Student: The target is a Bet v I/Major latex protein domain-containing protein from Lactuca.

Target sequence: MGLCGKRVAQVDIKCNADVFLGLFRYRPNNLSKIAPDHILGCQLVEGEWGAIGSKVIWNYKIDGKLLSSKQVLEAADEKNKSITYTPLEGDAMLQIYKSLKAHIHFTENGENNFVTWTLEYEKINEDVPDPDALIDLAYKVTKVVELHLLK

Starting minibinder: MDERVRRILREIARQAEEYLAKKEGLRLKISEEHIRVAYDEEREGKEPNIILFGWSRTEDGDLYNFALTVRREGEDTFTVIKAEAALLAKRRRQ

Computed backbone of the complex, before any changes:
């Protein structure tokens, strides 16, 4: 009954962890060339690409609709292969979620590697839908990026 | 905000409201203060369009995210050539 929720997509993946995470952390502006059906752009608005505290605008498409979110790279852990993005004050997401965090974690286990996307959120009220479209987008982007990186 | 920029954005907002009402049947209330983000659309071999994002509410209080594709016609003259909106939340019931 709480307003807090979580959505997880775990995707088996064969590409290199540092290369995969590097796209989302250091070169997210390349994602529109790699996954143009889903990511339309990423613009740096403060700081430097990949620096903790840097601020970006993601442009993406869900169900044929253009959407935008201004986010901060809140955390990155090179040892544990994870990064976290969260919406900035004034973003449209924060009109429906009190908080929302997008975690990307790459697990290396010999030949059995996978990427785990986790959305952790608190809704402002019960009428707010769970972010199923966003977690589905994360899954789809992951598969397209993997295909690109294995070529 | 510069008064010239405010006037330009107000006209863009007016066009966006008209577009959504006529083309989508959506009466979204848009003012210059709702337009939050701008970037140039990359177009091979063509002048870039301007993409404007924001969010606002209908008269009934429903919250929408909107995206406007804007073409520059002159120094201070712009045309909204496409407006899209996605529902973010229905009005909270009292």
């Amino acid at each position: 009954m709480g307003l807090c929720g979580k959505r997880v997509a775990q995707v088996d993946i064969k590409c290199n962890a540092d290369v995969f995470l590097g796209l989302f952390r250091y070169r997210p502006n390349n994602l529109s060339k790699i996954a143009p059906d889903h990511i339309l752009g990423c613009q740096l608005v403060e700081g430097e690409w990949g620096a903790i505290g840097s601020k970006v605008i993601w442009n993406y498409k869900i169900d044929g609709k253009l959407l935008s979110s201004k986010q901060v790279l809140e955390a990155a852990d090179e040892k544990n292969k994870s990064i976290t993005y969260t919406p900035l004050e004034g973003d449209a997401m924060l009109q429906i979620y009190k908080s929302l965090k997008a975690h990307i974690h790459f697990t290396e286990n010999g030949e059995n590697n996978f990427v785990t996307w986790t959305l952790e959120y608190e809704k402002i009220n019960e009428d707010v839908p769970d972010p199923d479209a966003l977690i589905d987008l994360a899954y789809k982007v992951t598969k397209v990026v993997e295909l690109h990186l294995l070529k | 905000m510069d008064e010239r920029v405010r006037r330009i954005l107000r006209e863009i907002a007016r066009q966006a409201e008209e577009y959504l009402a006529k083309k989508e049947g959506l009466r979204l209330k848009i003012s210059e203060e709702h337009i939050r983000v701008a970037y140039d659309e990359e177009r091979e071999g063509k002048e870039p369009n301007i993409i404007l994002f924001g969010w606002s509410r209908t008269e009934d209080g429903d919250l929408y995210n909107f995206a406007l594709t804007v073409r520059r016609e002159g120094e201070d003259t712009f045309t909204v050539i496409k407006a899209e909106a996605a529902l973010l939340a229905k009005r909270r019931r009292q």

Tutor: All structures and outcomes here come from computational prediction rather than measurement.

Student: What happens in the first trial, with E84I and A86V in the binder?

Tutor: Computed binding goes down sharply. Originally, binder E84 skims target G64, K65 and L66, while binder A86 rests against target K65. The variant cannot be placed reliably. Branched side chains may crowd this part of the binder's fourth strand, but neither swap is isolated. The starting design remains the incumbent, our best so far.

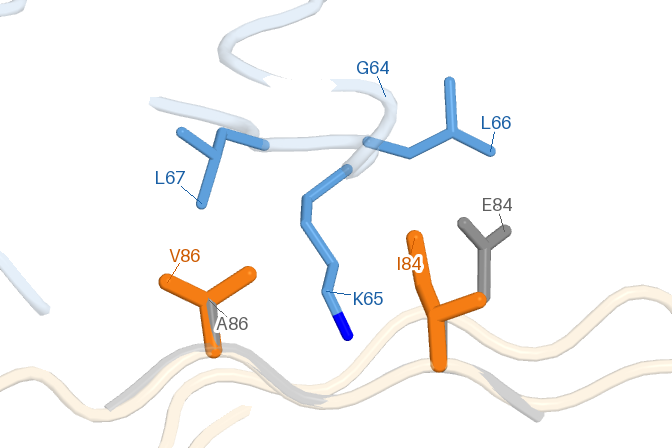
E84I and A86V overlaid on the earlier pose near target G64 to L67, with old side chains gray, new ones orange and target residues blue. Here and below, any dashes link polar atoms that lie close in one sampled model; the description keeps to bonds found in a majority of the models.

Student: What about L88E?

Tutor: It comes out far behind in the prediction. Binder L88 lies lightly against target A92, I96 and P129, and with glutamate no dependable arrangement emerges. Those neighbors are nonpolar, so they probably offer a charge little compensation for losing water.

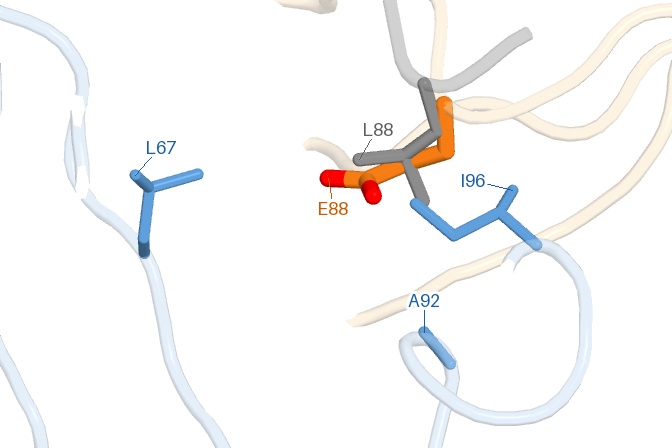
L88E beside target L67, A92 and I96.

Student: How does N65Q fare?

Tutor: It is a better predicted binder and becomes the incumbent. On the third strand, glutamine keeps asparagine's contact with target L67, reaches A92 and hydrogen bonds to the backbone of S68. Its extra carbon plausibly brings the amide within range. Binder E84 also gains a hydrogen bond to the target's L66 backbone.

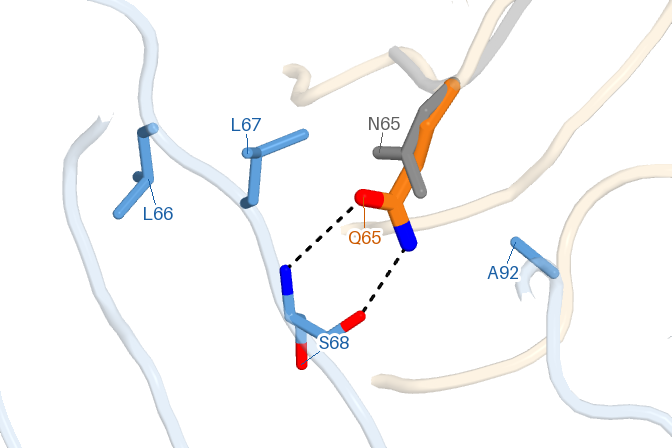
N65Q with target L66, L67, S68 and A92.

Student: And A38I with Y39F, on the first strand?

Tutor: Computed binding goes up, and both swaps carry forward. Binder residue 38, previously without a stable contact, gains a backbone hydrogen bond to target Q43. Where tyrosine met only target N59 in the incumbent, phenylalanine also covers L40, G41 and Q43. Binder I51 and E84 settle against target L66 too. Losing the hydroxyl may let the ring sit more snugly, though either swap could be responsible.

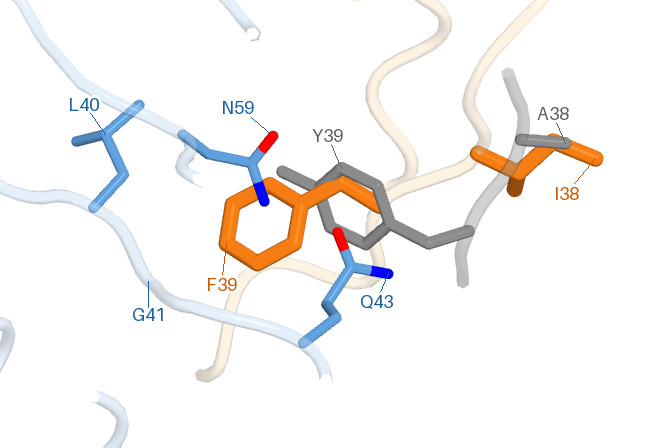
Y39F and A38I with target L40, G41, Q43 and N59.

Student: What does A16G do?

Tutor: It comes out ahead in the prediction and joins the incumbent. This position is in the binder's first helix, and neither alanine nor glycine consistently touches the target, so the contacts do not explain the gain.

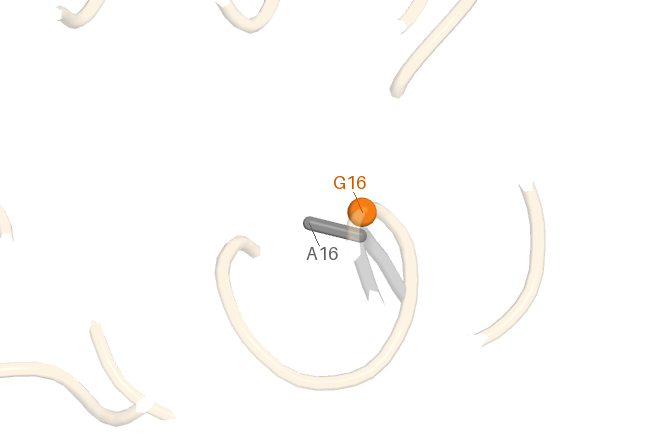
A16G, with no target residue near enough to draw.

Student: Suppose V37A, F39K and A86G come together?

Tutor: That makes a much poorer predicted binder. Binder residue 37 keeps target I57 but loses K70, lysine retains only target N59 from the ring's patch, and glycine gives up target K65. Binder I38's backbone bond to target Q43 also goes, although binder L88 gains target A92. Shedding nonpolar surface in several places is a likely cause.

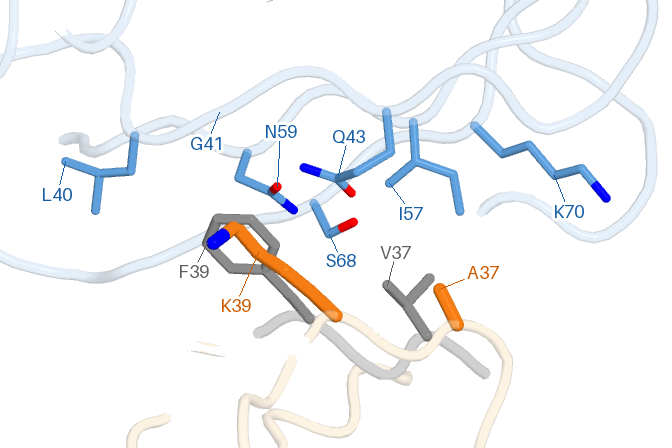
F39K and V37A near target L40, Q43, I57, N59 and K70.

Student: What about R92Q, in the binder's tail?

Tutor: Computed binding is essentially unchanged, so the incumbent keeps arginine. Both side chains lie against target N125, and glutamine adds a hydrogen bond to it. That bond may simply replace one with water, yielding little net benefit.

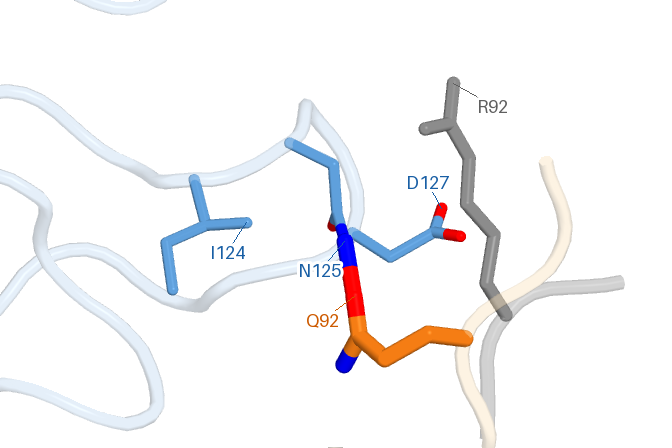
R92Q near target I124, N125 and D127.

Student: And L63E?

Tutor: This swap is expected to hurt badly. Leucine on the binder's third strand sits against target Q95, whereas glutamate hardly reaches it. The target's helix there seems better served by a hydrocarbon surface than by a charged group that prefers water.

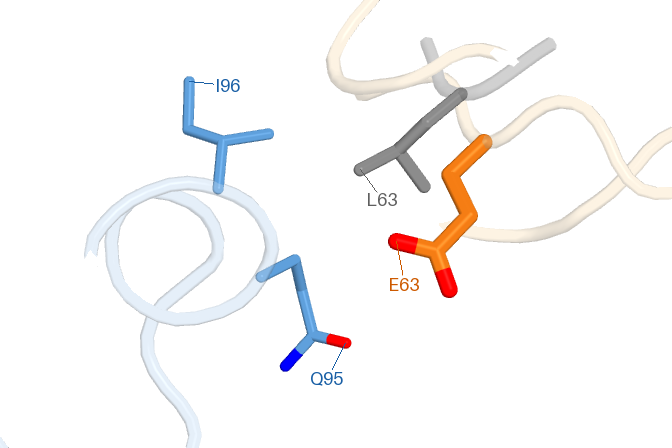
L63E beside target Q95 and I96.

Student: How does the trial with F53R, A85I and L88M turn out?

Tutor: Computed binding drops steeply. In the incumbent, binder F53 spans target L66, L67 and S68, binder A85 makes a backbone hydrogen bond to target K65, and binder L88 meets target I96. The variant has no trustworthy placement to compare. Replacing a central ring with a charge is a plausible cause, but the other swaps may contribute.

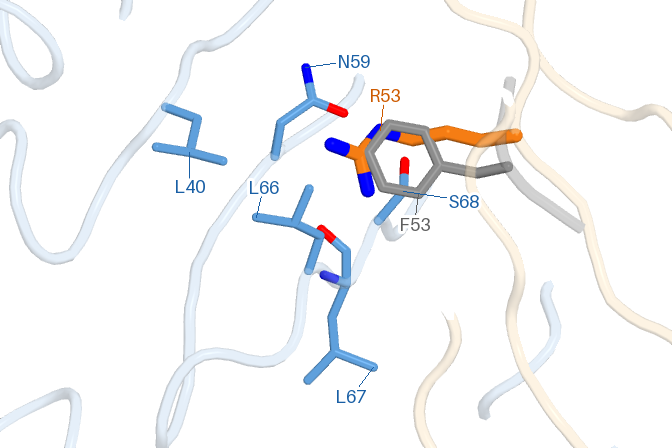
F53R with target L40, N59, L66, L67 and S68.

Student: What does F39N do alone?

Tutor: It comes out behind in the prediction. Asparagine hydrogen bonds to target N59 but abandons the ring's contacts with L40, G41 and Q43. Hydrogen bonds from binder I38 to target Q43 and from binder W55 to target G90 also disappear. Broad coverage appears to be worth more here than a polar link.

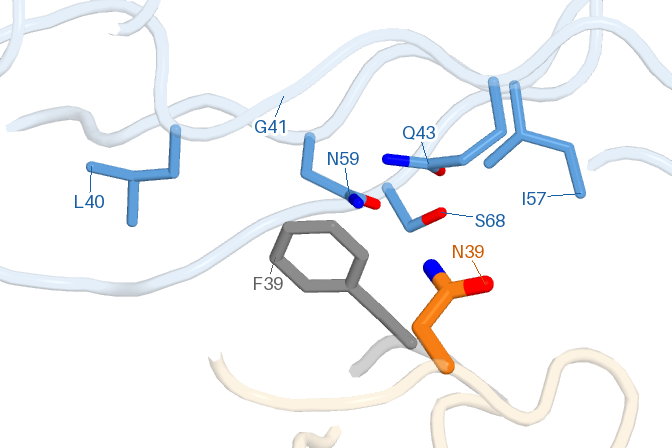
F39N near target L40, G41, Q43 and N59.

Student: And R93K?

Tutor: Predicted binding stays about level, and the incumbent stands. Arginine in the binder's tail only grazes target D127, and lysine makes no lasting contact. The charge is preserved, and there was probably little interaction to lose.

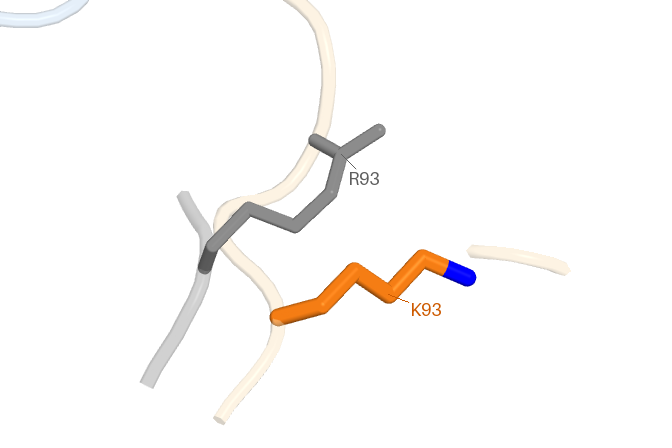
R93K, with no target residue within drawing range.

Student: What happens with A85Y?

Tutor: Computed binding goes down. Alanine's backbone hydrogen bond to target K65 gives way to a glancing contact, and binder E84 loses its bond to target L66. Binder W55 trades its hydrogen bond to target G90 for contact with G90 and D91. The bulky ring may shift the fourth strand, suggesting that even a backbone bond depends on the side chain fitting.

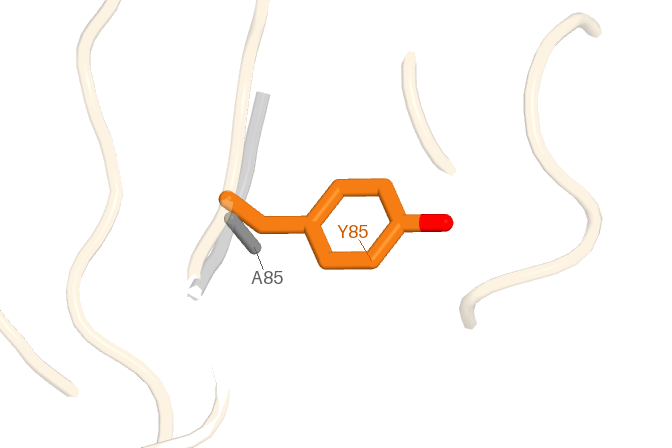
A85Y, with no target residue close enough to show.

Student: How about S31E, I38A and F39Y together?

Tutor: The result is a poorer predicted binder. Binder loop residue 31 has no stable contact either way, and residue 38 keeps its backbone bond to target Q43. Tyrosine touches target L40 and N59 and hydrogen bonds to the L40 backbone, but loses G41 and Q43. Binder L88 moves from target I96 to A92. This fits a preference for phenylalanine without isolating it.

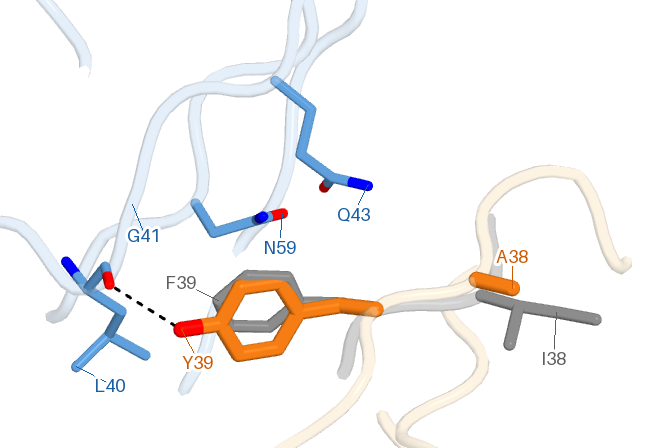
F39Y and I38A with target L40, G41, Q43 and N59.

Student: What do E41Q, E84N and R92I give?

Tutor: Together they are expected to help, and all enter the incumbent. Binder residue 41 still only brushes target L40. Asparagine keeps glutamate's contact and hydrogen bond with target L66 while adding K65, and isoleucine leaves target N125 for the nonpolar I96. Binder F53 also gains target N59. A closer strand fit and a hydrophobic anchor for the tail could both matter, but their shares are unknown.

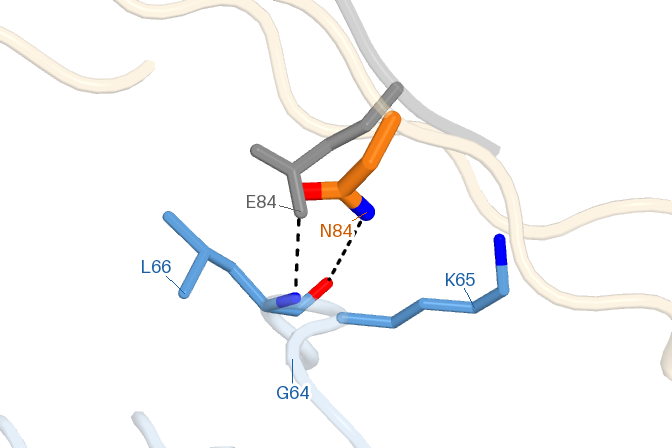
E84N beside target G64, K65 and L66.

Student: And V37A, I38Y and F53L?

Tutor: They come out far behind in the prediction. Alanine nearly loses target I57, and leucine keeps only target S68, giving up N59, L66 and L67. Binder residue 38 retains its backbone bond to target Q43, while binder F39 loses target G41. The smaller side chains at 37 and 53 probably leave the interface underfilled.

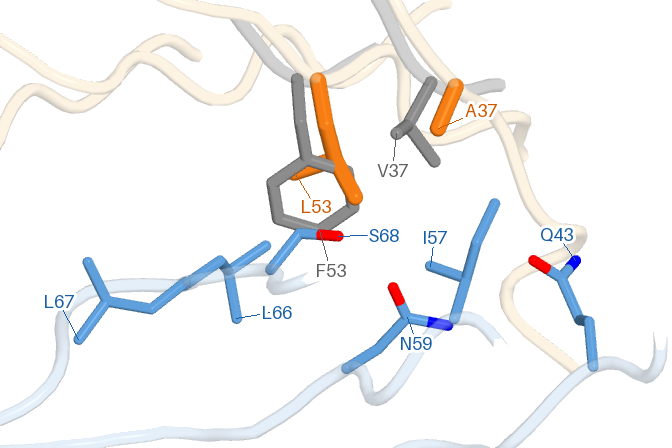
F53L and V37A near target I57, N59, L66, L67 and S68.

Student: What is the effect of Q65K?

Tutor: Computed binding goes down a long way. Lysine preserves glutamine's contact with target L67 and its bond to the S68 backbone, even adding A92 and a hydrogen bond to Y60. However, binder I38 loses its bond to target Q43, and binder A86 loses target K65. Partly burying a charge may cost more than the new contacts return.

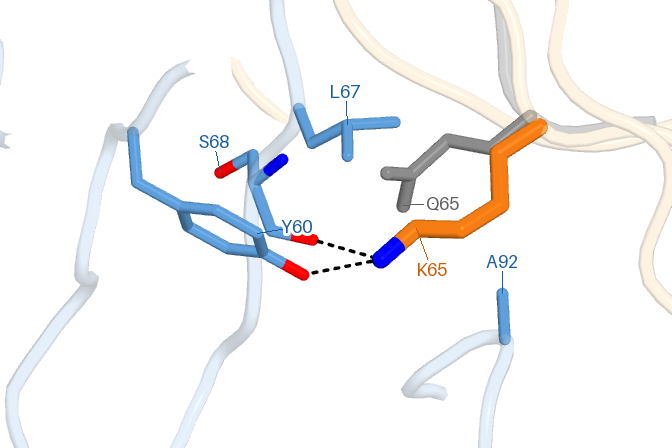
Q65K with target Y60, L67, S68 and A92.

Student: How about F53W with A67N?

Tutor: That pair is expected to hurt greatly. Tryptophan keeps target S68 but exchanges N59, L66 and L67 for S69 and D91. Asparagine on the third strand retains alanine's contact with target L66 and adds a hydrogen bond to S68. Binder V37 loses target I57, binder I38 loses its backbone bond, and binder F39 trades target L40 for I57. Added bulk from either swap may displace the first strand.

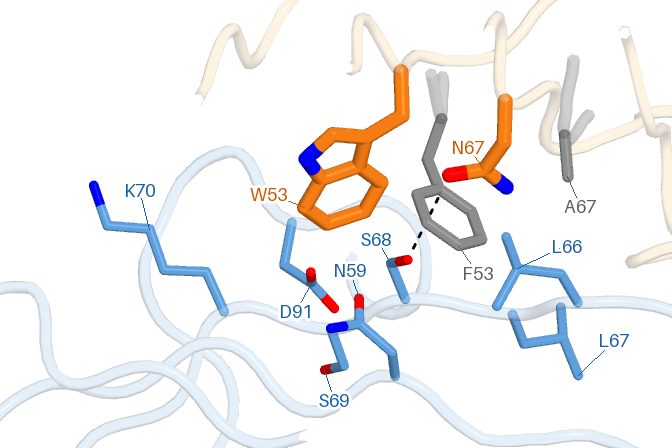
F53W and A67N near target N59, L66, L67, S68, S69 and D91.

Student: Which design is best overall?

Tutor: The incumbent carrying A16G, A38I, Y39F, E41Q, N65Q, E84N and R92I, a far better predicted binder than the start.

Final sequence: MDERVRRILREIARQGEEYLAKKEGLRLKISEEHIRVIFDQEREGKEPNIILFGWSRTEDGDLYQFALTVRREGEDTFTVIKANAALLAKRIRQ

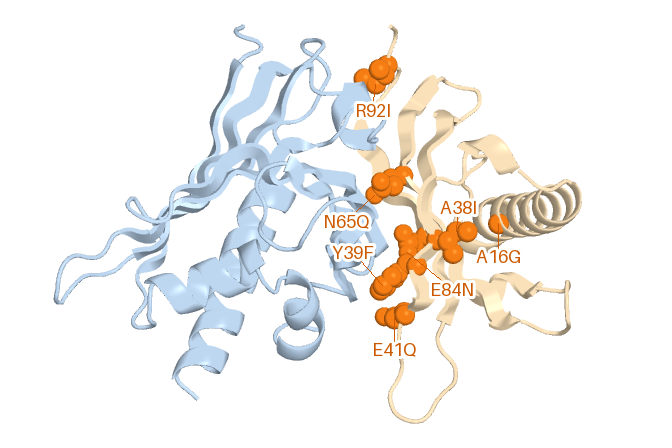
The final complex, with the target pale blue, the binder pale orange and side chains that differ from the start as orange spheres.

Student: So what does this target want from a binder?

Tutor: The predictions favor a largely nonpolar sheet with phenylalanines at binder positions 39 and 53, the first covering target L40, G41, Q43 and N59, the second target N59 and L66 to S68. Around them, binder V37 meets target I57, binder I51 meets target L66, and binder W55 and I92 meet the target's helix. Leucine is strongly preferred over glutamate at binder positions 63 and 88.

The favored design also has neutral amides at binder positions 65 and 84 bonding to the target's backbone, backbone hydrogen bonds from 38 and 85, and small alanines at 67, 85 and 86, though several of these preferences rest on combined swaps. The predictions argue against adding charge to the contact face, shrinking its rings, enlarging those alanines, or giving up broad contact for a hydrogen bond.